User: The target is a sterol-binding protein from Gammaproteobacteria, possibly a single domain of it, and the binder is a nanobody. Where do they meet?

Target sequence: MTTQELIDALIPAVDKFGGFPSSVKFKIGDASVIHVHNKEVVAEDKDASCTITMSLDTMKEIMAGETDAMSAVMEGDVEVEGDTSVAVSVQGLF

Starting nanobody: QVQLQESGGGLVQPGGSLRLSCAASGFTIRDNDMYWVRQAPEKGLEWVSTILAYSGITYYKDSVKGRFTVSRDNAKNTLYLQMNSLKPEDAAQYYCAALIKEGKPFKAYRGQGTQVTVSS

Modelled complex:
């Protein structure tokens, strides 16, 4: 999946969720960095309250409902930095 | 040293109730987000519930909302999961877990779990 394909999948999910008042940055695979604040989803590597790092395969599994974000954190497949209350909000995104 | 020890699992009939406990040591449960996750045989780990540090705001997986209640006793450093109206699909090994700042990224801890079996 390309960065744009990830953004295209995230936009409706973020909108349905209601947005992120505190910013979150997703680092997916070796090339995709996506910043989300409120309902704005952009491919920019800028500061965020919470940074969430995972492989593309892990992101695909979460989007497919094969695992959940918090379970992936507990398995070591997702890494979290910063404000962990934002990371809990990510659980509700998918 | 961070340790989590679950207890209170057992065998119940559908519609029954169980209360799980998780005794924590090596960190303060009030200061950390606490989680319940579960794993059924031959399935992946599944998130169940969260209680946030300090505020105590709670979140639940949709399928358990209204039936399960997460809580904590900060004085005993113990996390609880009250499980009511249990269904066969709730049968699993239940783990309590914490995401603790020990550098970057945060380190996840969980106990050995306690078994919940639901059968008629």
């Amino acid at each position: 999946m390309t960065t744009q394909e990830l953004i295209d999948a995230l936009i409706p999910a973020v909108d349905k969720f209601g947005g992120f008042p505190s910013s979150v940055k997703f680092k997916i695979g070796d090339a995709s960095v996506i910043h989300v604040h409120n309902k704005e989803v952009v491919a920019e590597d800028k500061d965020a309250s919470c940074t969430i790092t995972m492989s593309l395969d892990t992101m695909k599994e979460i989007m497919a409902g094969e695992t959940d974000a918090m379970s992936a954190v507990m398995e070591g497949d997702v890494e979290v930095e910063g404000d962990t209350s934002v990371a809990v909000s990510v659980q509700g995104l998918f | 040293q961070v340790q989590l020890q679950e207890s209170g699992g057992g065998l119940v009939q559908p519609g029954g109730s169980l209360r799980l406990s998780c005794a924590a040591s090596g960190f303060t449960i009030r200061d950390n987000d606490m989680y319940w996750v579960r794993q059924a045989p031959e399935k992946g780990l599944e998130w169940v519930s969260t209680i946030l540090a300090y505020s105590g705001i709670t979140y639940y997986k949709d399928s358990v909302k209204g039936r399960f209640t997460v809580s904590r006793d900060n004085a005993k450093n113990t996390l609880y999961l009250q499980m009511n109206s249990l269904k066969p699909e709730d049968a699993a090994q239940y783990y309590c877990a914490a995401l603790i700042k020990e550098g970057k990224p945060f380190k996840a801890y969980r106990g050995q779990g306690t078994q919940v079996t639901v059968s008629s």

Advisor: The target offers a greasy helical surface, including Met70, Val73, Met74 and Val88, beside a strand carrying Glu79, Val80 and Glu81. The nanobody meets it with its framework and all three CDR loops. Numbering is sequential along each chain, with no antibody scheme. Every structure and outcome here is computed rather than measured in a lab.

User: The first round is T28S+R30E, at CDR1 positions with no steady target contact. Would this variant be preferred over the start?

Advisor: No, neither is predicted to bind better. The new residues also stay clear of the target, which probably explains why even a charge reversal matters little. The start remains the working design.

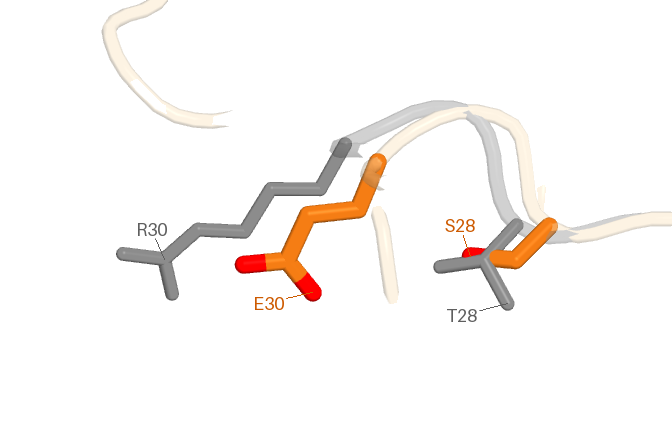
T28S+R30E, with old side chains gray and new ones orange; target residues, blue in close-ups, are too distant to appear. In every panel, a dashed line is a polar contact in that particular model; the description keeps to bonds found in a majority of the models.

User: Binder Ala97 rests against target Met74, and binder Lys104 against target Glu81. Does A97Y+K104Y disrupt association?

Advisor: Yes, predicted association is severely disrupted. No reliable pose emerges, so the new contacts are unknown. Tyrosine may be too bulky for the alanine's space, but this pair cannot separate the two effects.

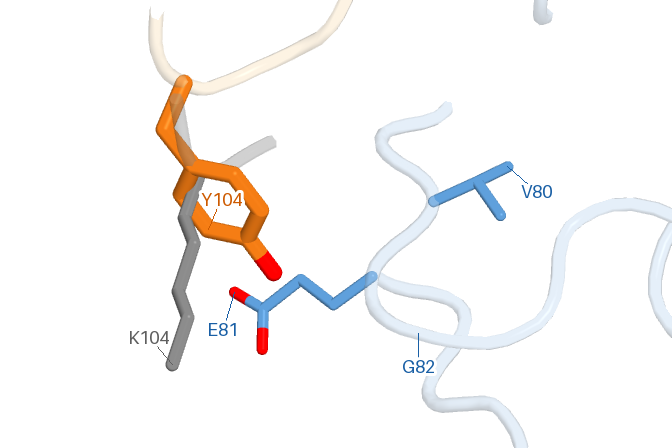
K104Y beside target Val80, Glu81 and Gly82.

User: Does A97L alone, at that same contact with target Met74, reduce the binder's hold?

Advisor: Yes, the predicted hold is greatly reduced, again without a dependable pose. Leucine is hydrophobic like its surroundings, so the likely problem is size: this position seems to have room only for something small.

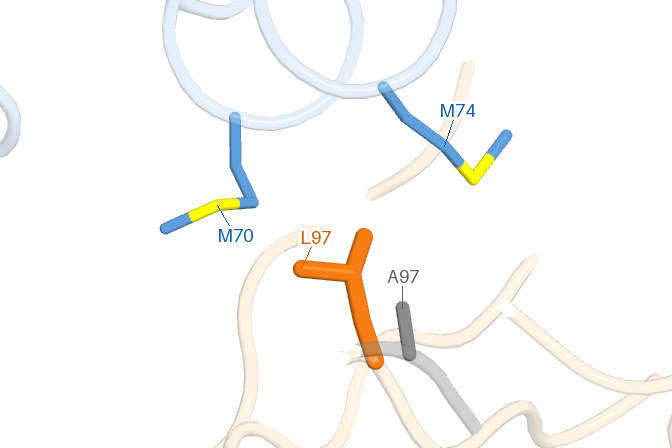
A97L near target Met70 and Met74.

User: In CDR3, Pro105 touches target Glu79 and Ala108 touches target Met74. Is P105R+A108P enhancing, neutral or detrimental for affinity?

Advisor: Enhancing, in the prediction, and it becomes the working design. Arg105 forms salt bridges with target Glu79 and Glu81, while Pro108 keeps the methionine contact and may stiffen the loop. Binder Leu99 also trades target Val80 for Met74. Charge pairing is a plausible benefit, though either substitution could contribute.

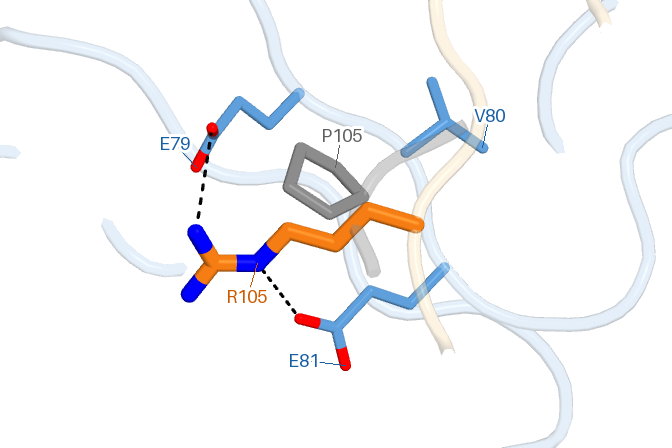
P105R beside target Glu79, Val80 and Glu81.

User: Binder Asp33 hydrogen-bonds to target Thr84, and binder Leu99 lies against target Val73 and Met74. How would you describe the impact of D33N+L99V?

Advisor: Most likely strongly negative for predicted binding. The nanobody cannot be placed with confidence. Shorter, beta-branched valine may fail to reach the helix, although the lost charge at 33 could also matter.

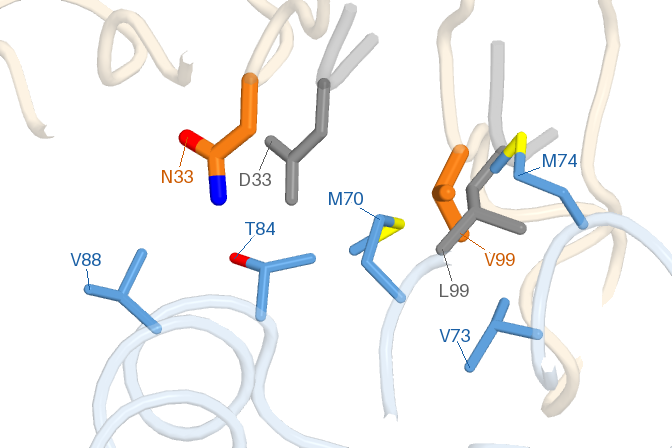
D33N+L99V with target Met70, Val73, Met74, Thr84 and Val88.

User: Binder Thr50 grazes target Val88. Binder Phe106 contacts target Val80 and Thr84 and pairs its backbone with that valine's. Does T50I+F106Y improve binding?

Advisor: No, predicted binding is worse. Ile50 meets target Met70 and Val88, and Tyr106 adds a hydrogen bond to the backbone of target Gly82. However, binder Trp47 loses its backbone hydrogen bond to target Asp68, so the added bulk may nudge the framework out of place.

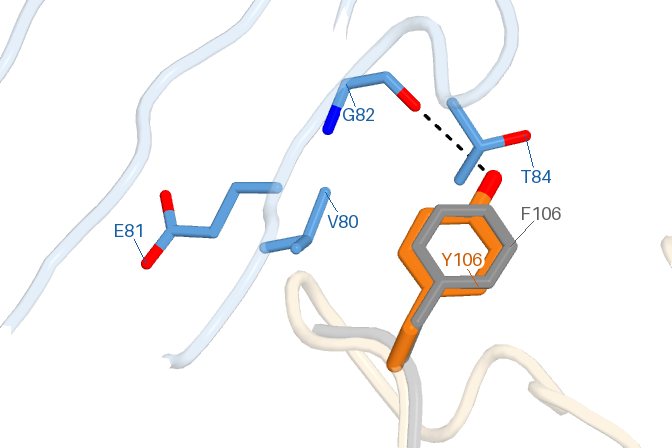
F106Y among target Val80, Glu81, Gly82 and Thr84.

User: Binder Lys104 now only brushes target Val80, Glu81 and Gly82, while binder Phe106 pairs with that strand. Would K104V+F106I be preferred over the working design?

Advisor: No, the working design is predicted to bind far better. Val104 makes little contact, and Ile106 touches target Val80 without the backbone bond. Binder Asp33 loses its bond to target Thr84, and binder Tyr35 loses target Met74. Beta-branching may distort the loop, though neither substitution is isolated.

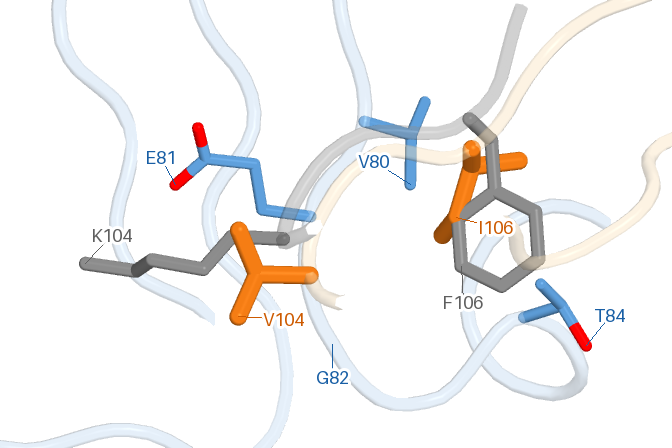
K104V+F106I with target Val80, Glu81, Gly82 and Thr84.

User: Binder Arg105 bridges target Glu79 and Glu81, and binder Pro108 sits on target Met74. Does R105Y+P108L disrupt association?

Advisor: Yes, severely in the prediction, leaving no trustworthy pose. The pair removes both the positive charge facing the glutamates and the proline's backbone restraint, and either loss could be responsible.

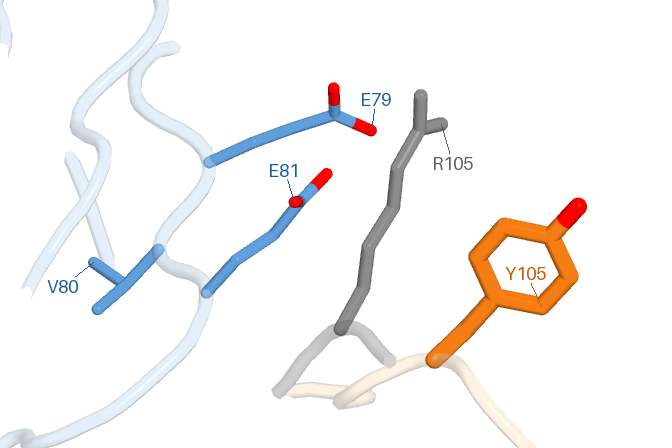
R105Y, laid onto the earlier design's pose, with target Glu79, Val80 and Glu81.

User: Binder Arg30 has no steady partner, whereas binder Pro108 has target Met74. Does R30G+P108A reduce the hold?

Advisor: Yes, the modelled hold is reduced. Gly30 stays off the target and Ala108 still touches the methionine, so contacts don't explain it. Both substitutions free up the backbone, which may make the bound shape costlier to adopt.

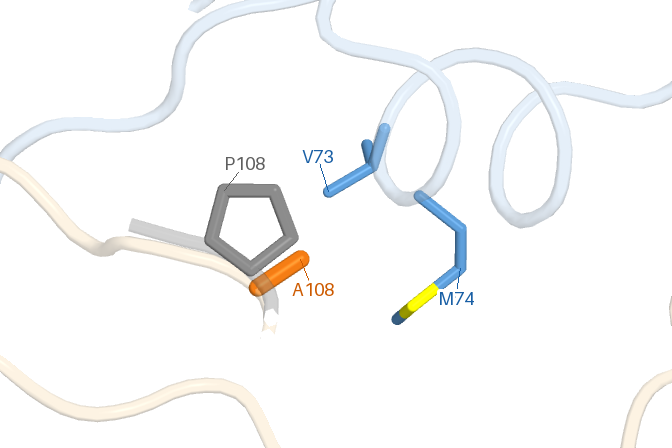
P108A beside target Val73 and Met74.

User: R105K+P108A changes the arginine bridging target Glu79 and Glu81, plus that same proline. How would you classify its effect on affinity?

Advisor: Detrimental, as computed. Lys105 touches both glutamates but forms a salt bridge only with target Glu79, and Ala108 keeps target Met74. This round and the previous one share P108A, which suggests the proline is useful without proving it.

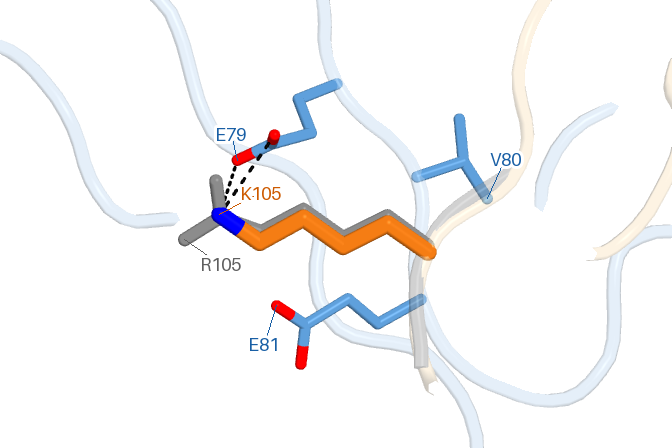
R105K facing target Glu79, Val80 and Glu81.

User: D33L+R105K replaces that bridging arginine along with the aspartate bonded to target Thr84. What is its impact on binding?

Advisor: Most likely positive, by the prediction, and this becomes the working design. Leu33 nestles against target Thr84 and Val88, while Lys105 keeps the salt bridge to target Glu79. Target Met74 exchanges binder Ala97 and Leu99 for binder Leu45 and Arg110. A nonpolar residue may suit this greasy surface better than aspartate, which is costly to strip of water, but D33L is not tested alone.

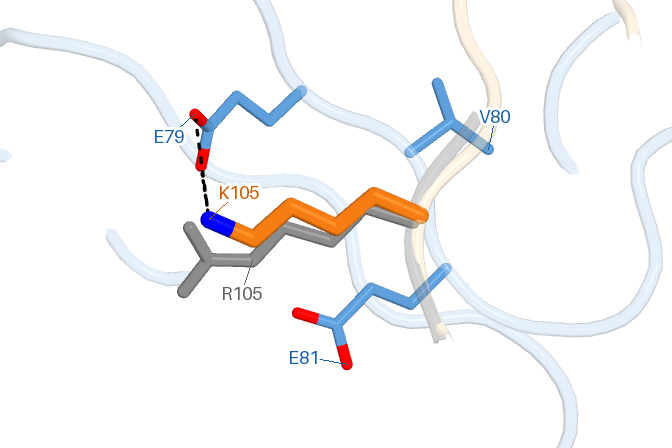
R105K alongside target Glu79, Val80 and Glu81.

User: Binder Ala97 now just skims target Met74, and binder Leu99 leans on target Val73. Does A97L+L99E improve binding?

Advisor: No, predicted binding is far worse, with no reliable placement. A97L was already damaging alone in an earlier design. Glutamate beside a hydrophobic helix probably adds a penalty, but its share is unknown.

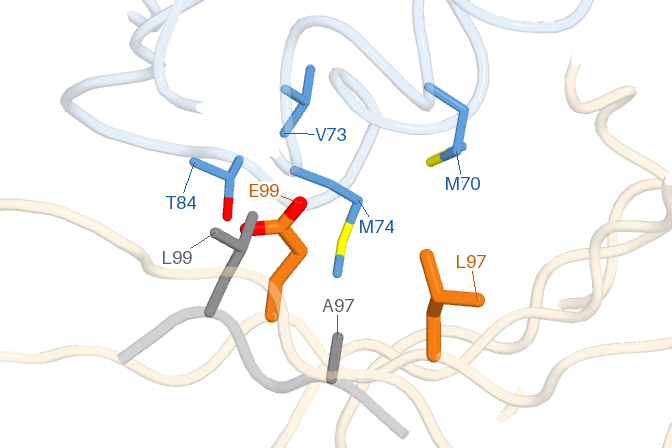
A97L+L99E with target Met70, Val73, Met74 and Thr84.

User: Binder Phe106 still has its backbone bond to target Val80 and its contacts with target Val80 and Thr84. Would F106L be preferred?

Advisor: No, neither is expected to bind better, so phenylalanine stays. Leu106 preserves the bond and both contacts, suggesting that this position can do without an aromatic ring.

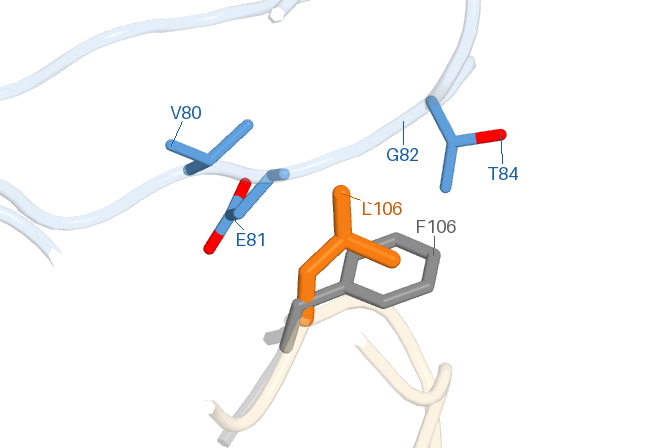
F106L among target Val80, Glu81, Gly82 and Thr84.

User: Y35F+F106M changes that same strand contact and binder Tyr35, which lies on target Met70 and Met74. Does it disrupt association?

Advisor: No, predicted association is essentially unaffected, and the working design stays. Phe35 and Met106 keep their predecessors' contacts. Elsewhere, hydrogen bonds to target Gln91 and Gly82 appear while some packing is lost. The tyrosine's hydroxyl looks dispensable.

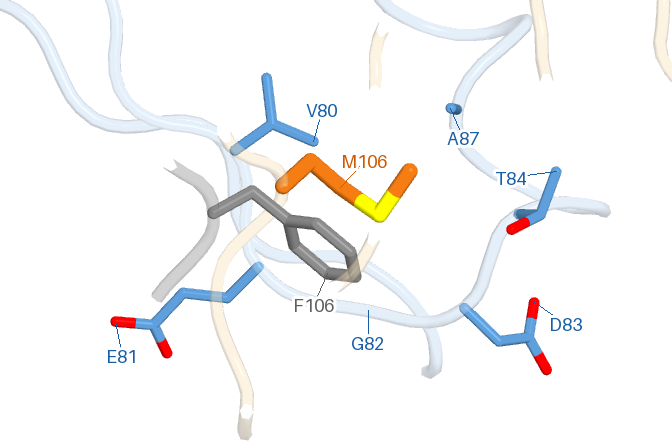
F106M with target Val80, Glu81, Gly82, Asp83, Thr84 and Ala87.

User: Binder Thr50 contacts target Val88, and binder Leu99 contacts target Val73. Does T50R+L99V loosen the hold?

Advisor: Yes, the predicted hold is much weaker, and the pose is too uncertain to read. Arginine may force a long, charged side chain into a snug nonpolar space. L99V also features in an earlier steep decline, so either could be the cause.

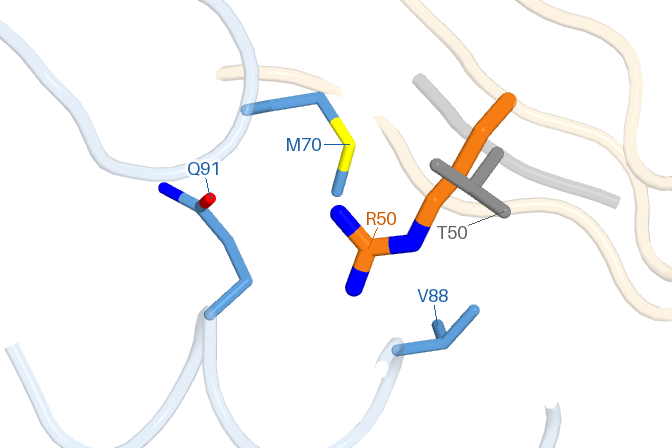
T50R near target Met70, Val88 and Gln91.

User: Y35S removes the binder's ring lying on target Met70 and Met74. Is that enhancing, neutral or detrimental?

Advisor: Enhancing for predicted affinity, and it joins the working design. Ser35 hardly reaches either methionine. Binder Ala97 regains target Met74 and binder Leu45 settles against target Ser71, while a few other contacts fade. Removing the ring may let the helix seat more comfortably, though the contacts alone don't establish why.

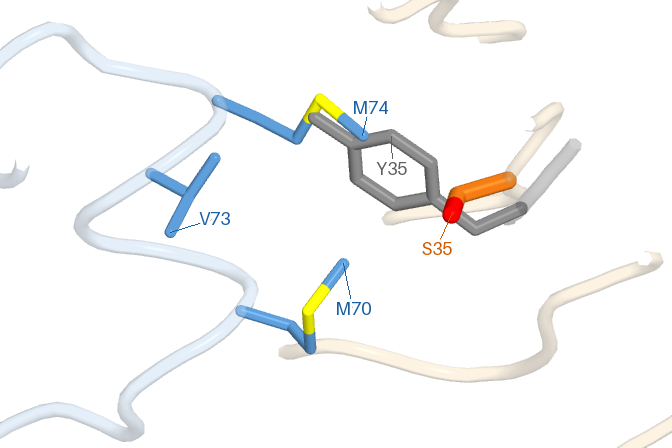
Y35S beside target Met70, Val73 and Met74.

User: Binder Leu52 touches target Ser85, and binder Leu99 covers target Val73 and Met74. How would you describe the impact of L52N+L99S?

Advisor: Strongly negative, according to the prediction. Asn52 only brushes target Ser85 and Val88, and Ser99 scarcely reaches target Val73 and Met74. Binder Phe106 shifts its packing from target Val80 to Gly82. Replacing both leucines with polar residues probably sacrifices hydrophobic burial.

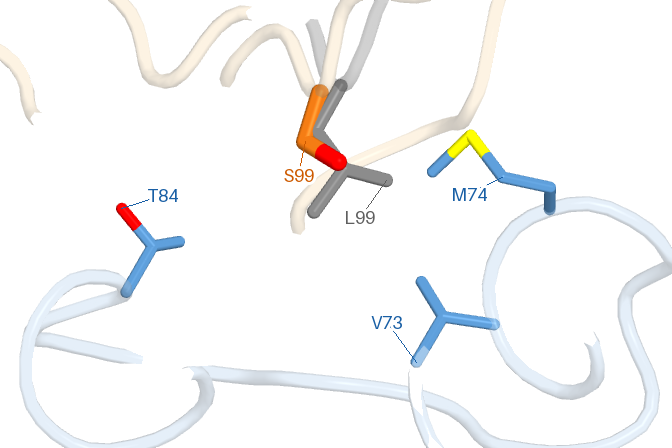
L99S with target Val73, Met74 and Thr84.

User: Binder Tyr59 rests on target Val88, and binder Phe106 on target Val80 and Thr84. Does Y59F+F106W improve binding?

Advisor: No, it is predicted to be roughly neutral and is not carried forward. Phe59 keeps the valine contact, apparently without needing a hydroxyl. Trp106 retains the backbone pairing, reaches target Glu81 and hydrogen-bonds to the backbone of target Gly82, yet these additions bring no evident net gain.

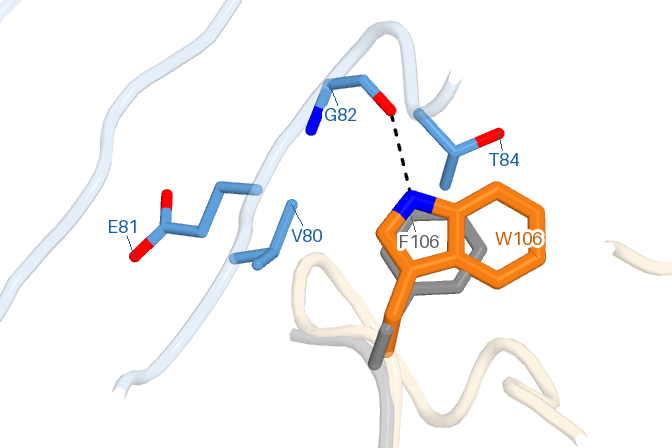
F106W among target Val80, Glu81, Gly82 and Thr84.

User: Binder Thr50 lightly touches target Met70 and Val88, and binder Phe106 remains paired with target Val80. Would T50M+F106M be preferred over the working design?

Advisor: No, the working design is predicted to bind far better. Met50 presses on target Met70, Val88 and Gln91, Met106 keeps the existing contacts, and binder Leu52 loses target Ser85. Since F106M was tolerated alongside Y35F, crowding at 50 is the likelier explanation.

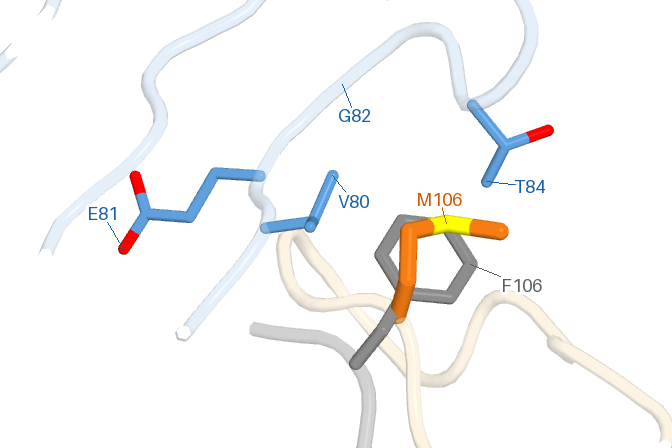
F106M beside target Val80, Glu81, Gly82 and Thr84.

User: Which design is best overall?

Advisor: The one carrying D33L+Y35S+P105K+A108P relative to the start. It is predicted to bind far better than the starting nanobody, with a confidently modelled interface.

Final sequence: QVQLQESGGGLVQPGGSLRLSCAASGFTIRDNLMSWVRQAPEKGLEWVSTILAYSGITYYKDSVKGRFTVSRDNAKNTLYLQMNSLKPEDAAQYYCAALIKEGKKFKPYRGQGTQVTVSS

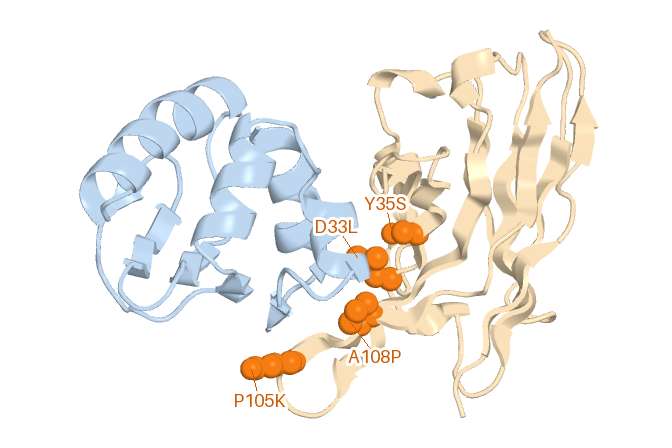
The whole final complex, with the target pale blue, the binder pale orange and side chains that differ from the start as orange spheres.

User: What does this target want from a binder?

Advisor: The predictions favor a close, uncrowded fit against the target's Met70, Val73 and Met74. On the binder, that means a small alanine at 97, leucine at 99, probably proline at 108, and serine rather than a ring at 35. Leucine appears preferable to aspartate at 33, although it makes no firm contact in the final model.

Along the target strand, they favor a positive residue at binder 105 facing target Glu79 and Glu81, and backbone pairing between binder 106 and target Val80. Phenylalanine or leucine serves at 106, and apparently methionine or tryptophan too. Binder Leu52 and Tyr59 cover target Ser85 and Val88. The framework's Leu45, Glu46 and Trp47, never substituted here, supply backbone hydrogen bonds to target Ser71, with the tryptophan also bonding to target Asp68.

The predictions disfavor bulk at binder 97. From paired substitutions only, they also argue against larger residues at 50, shorter or polar ones at 99, and changes that break the backbone pairing at 106. Extra contacts alone are a poor guide on this surface, where making room can help more than filling it.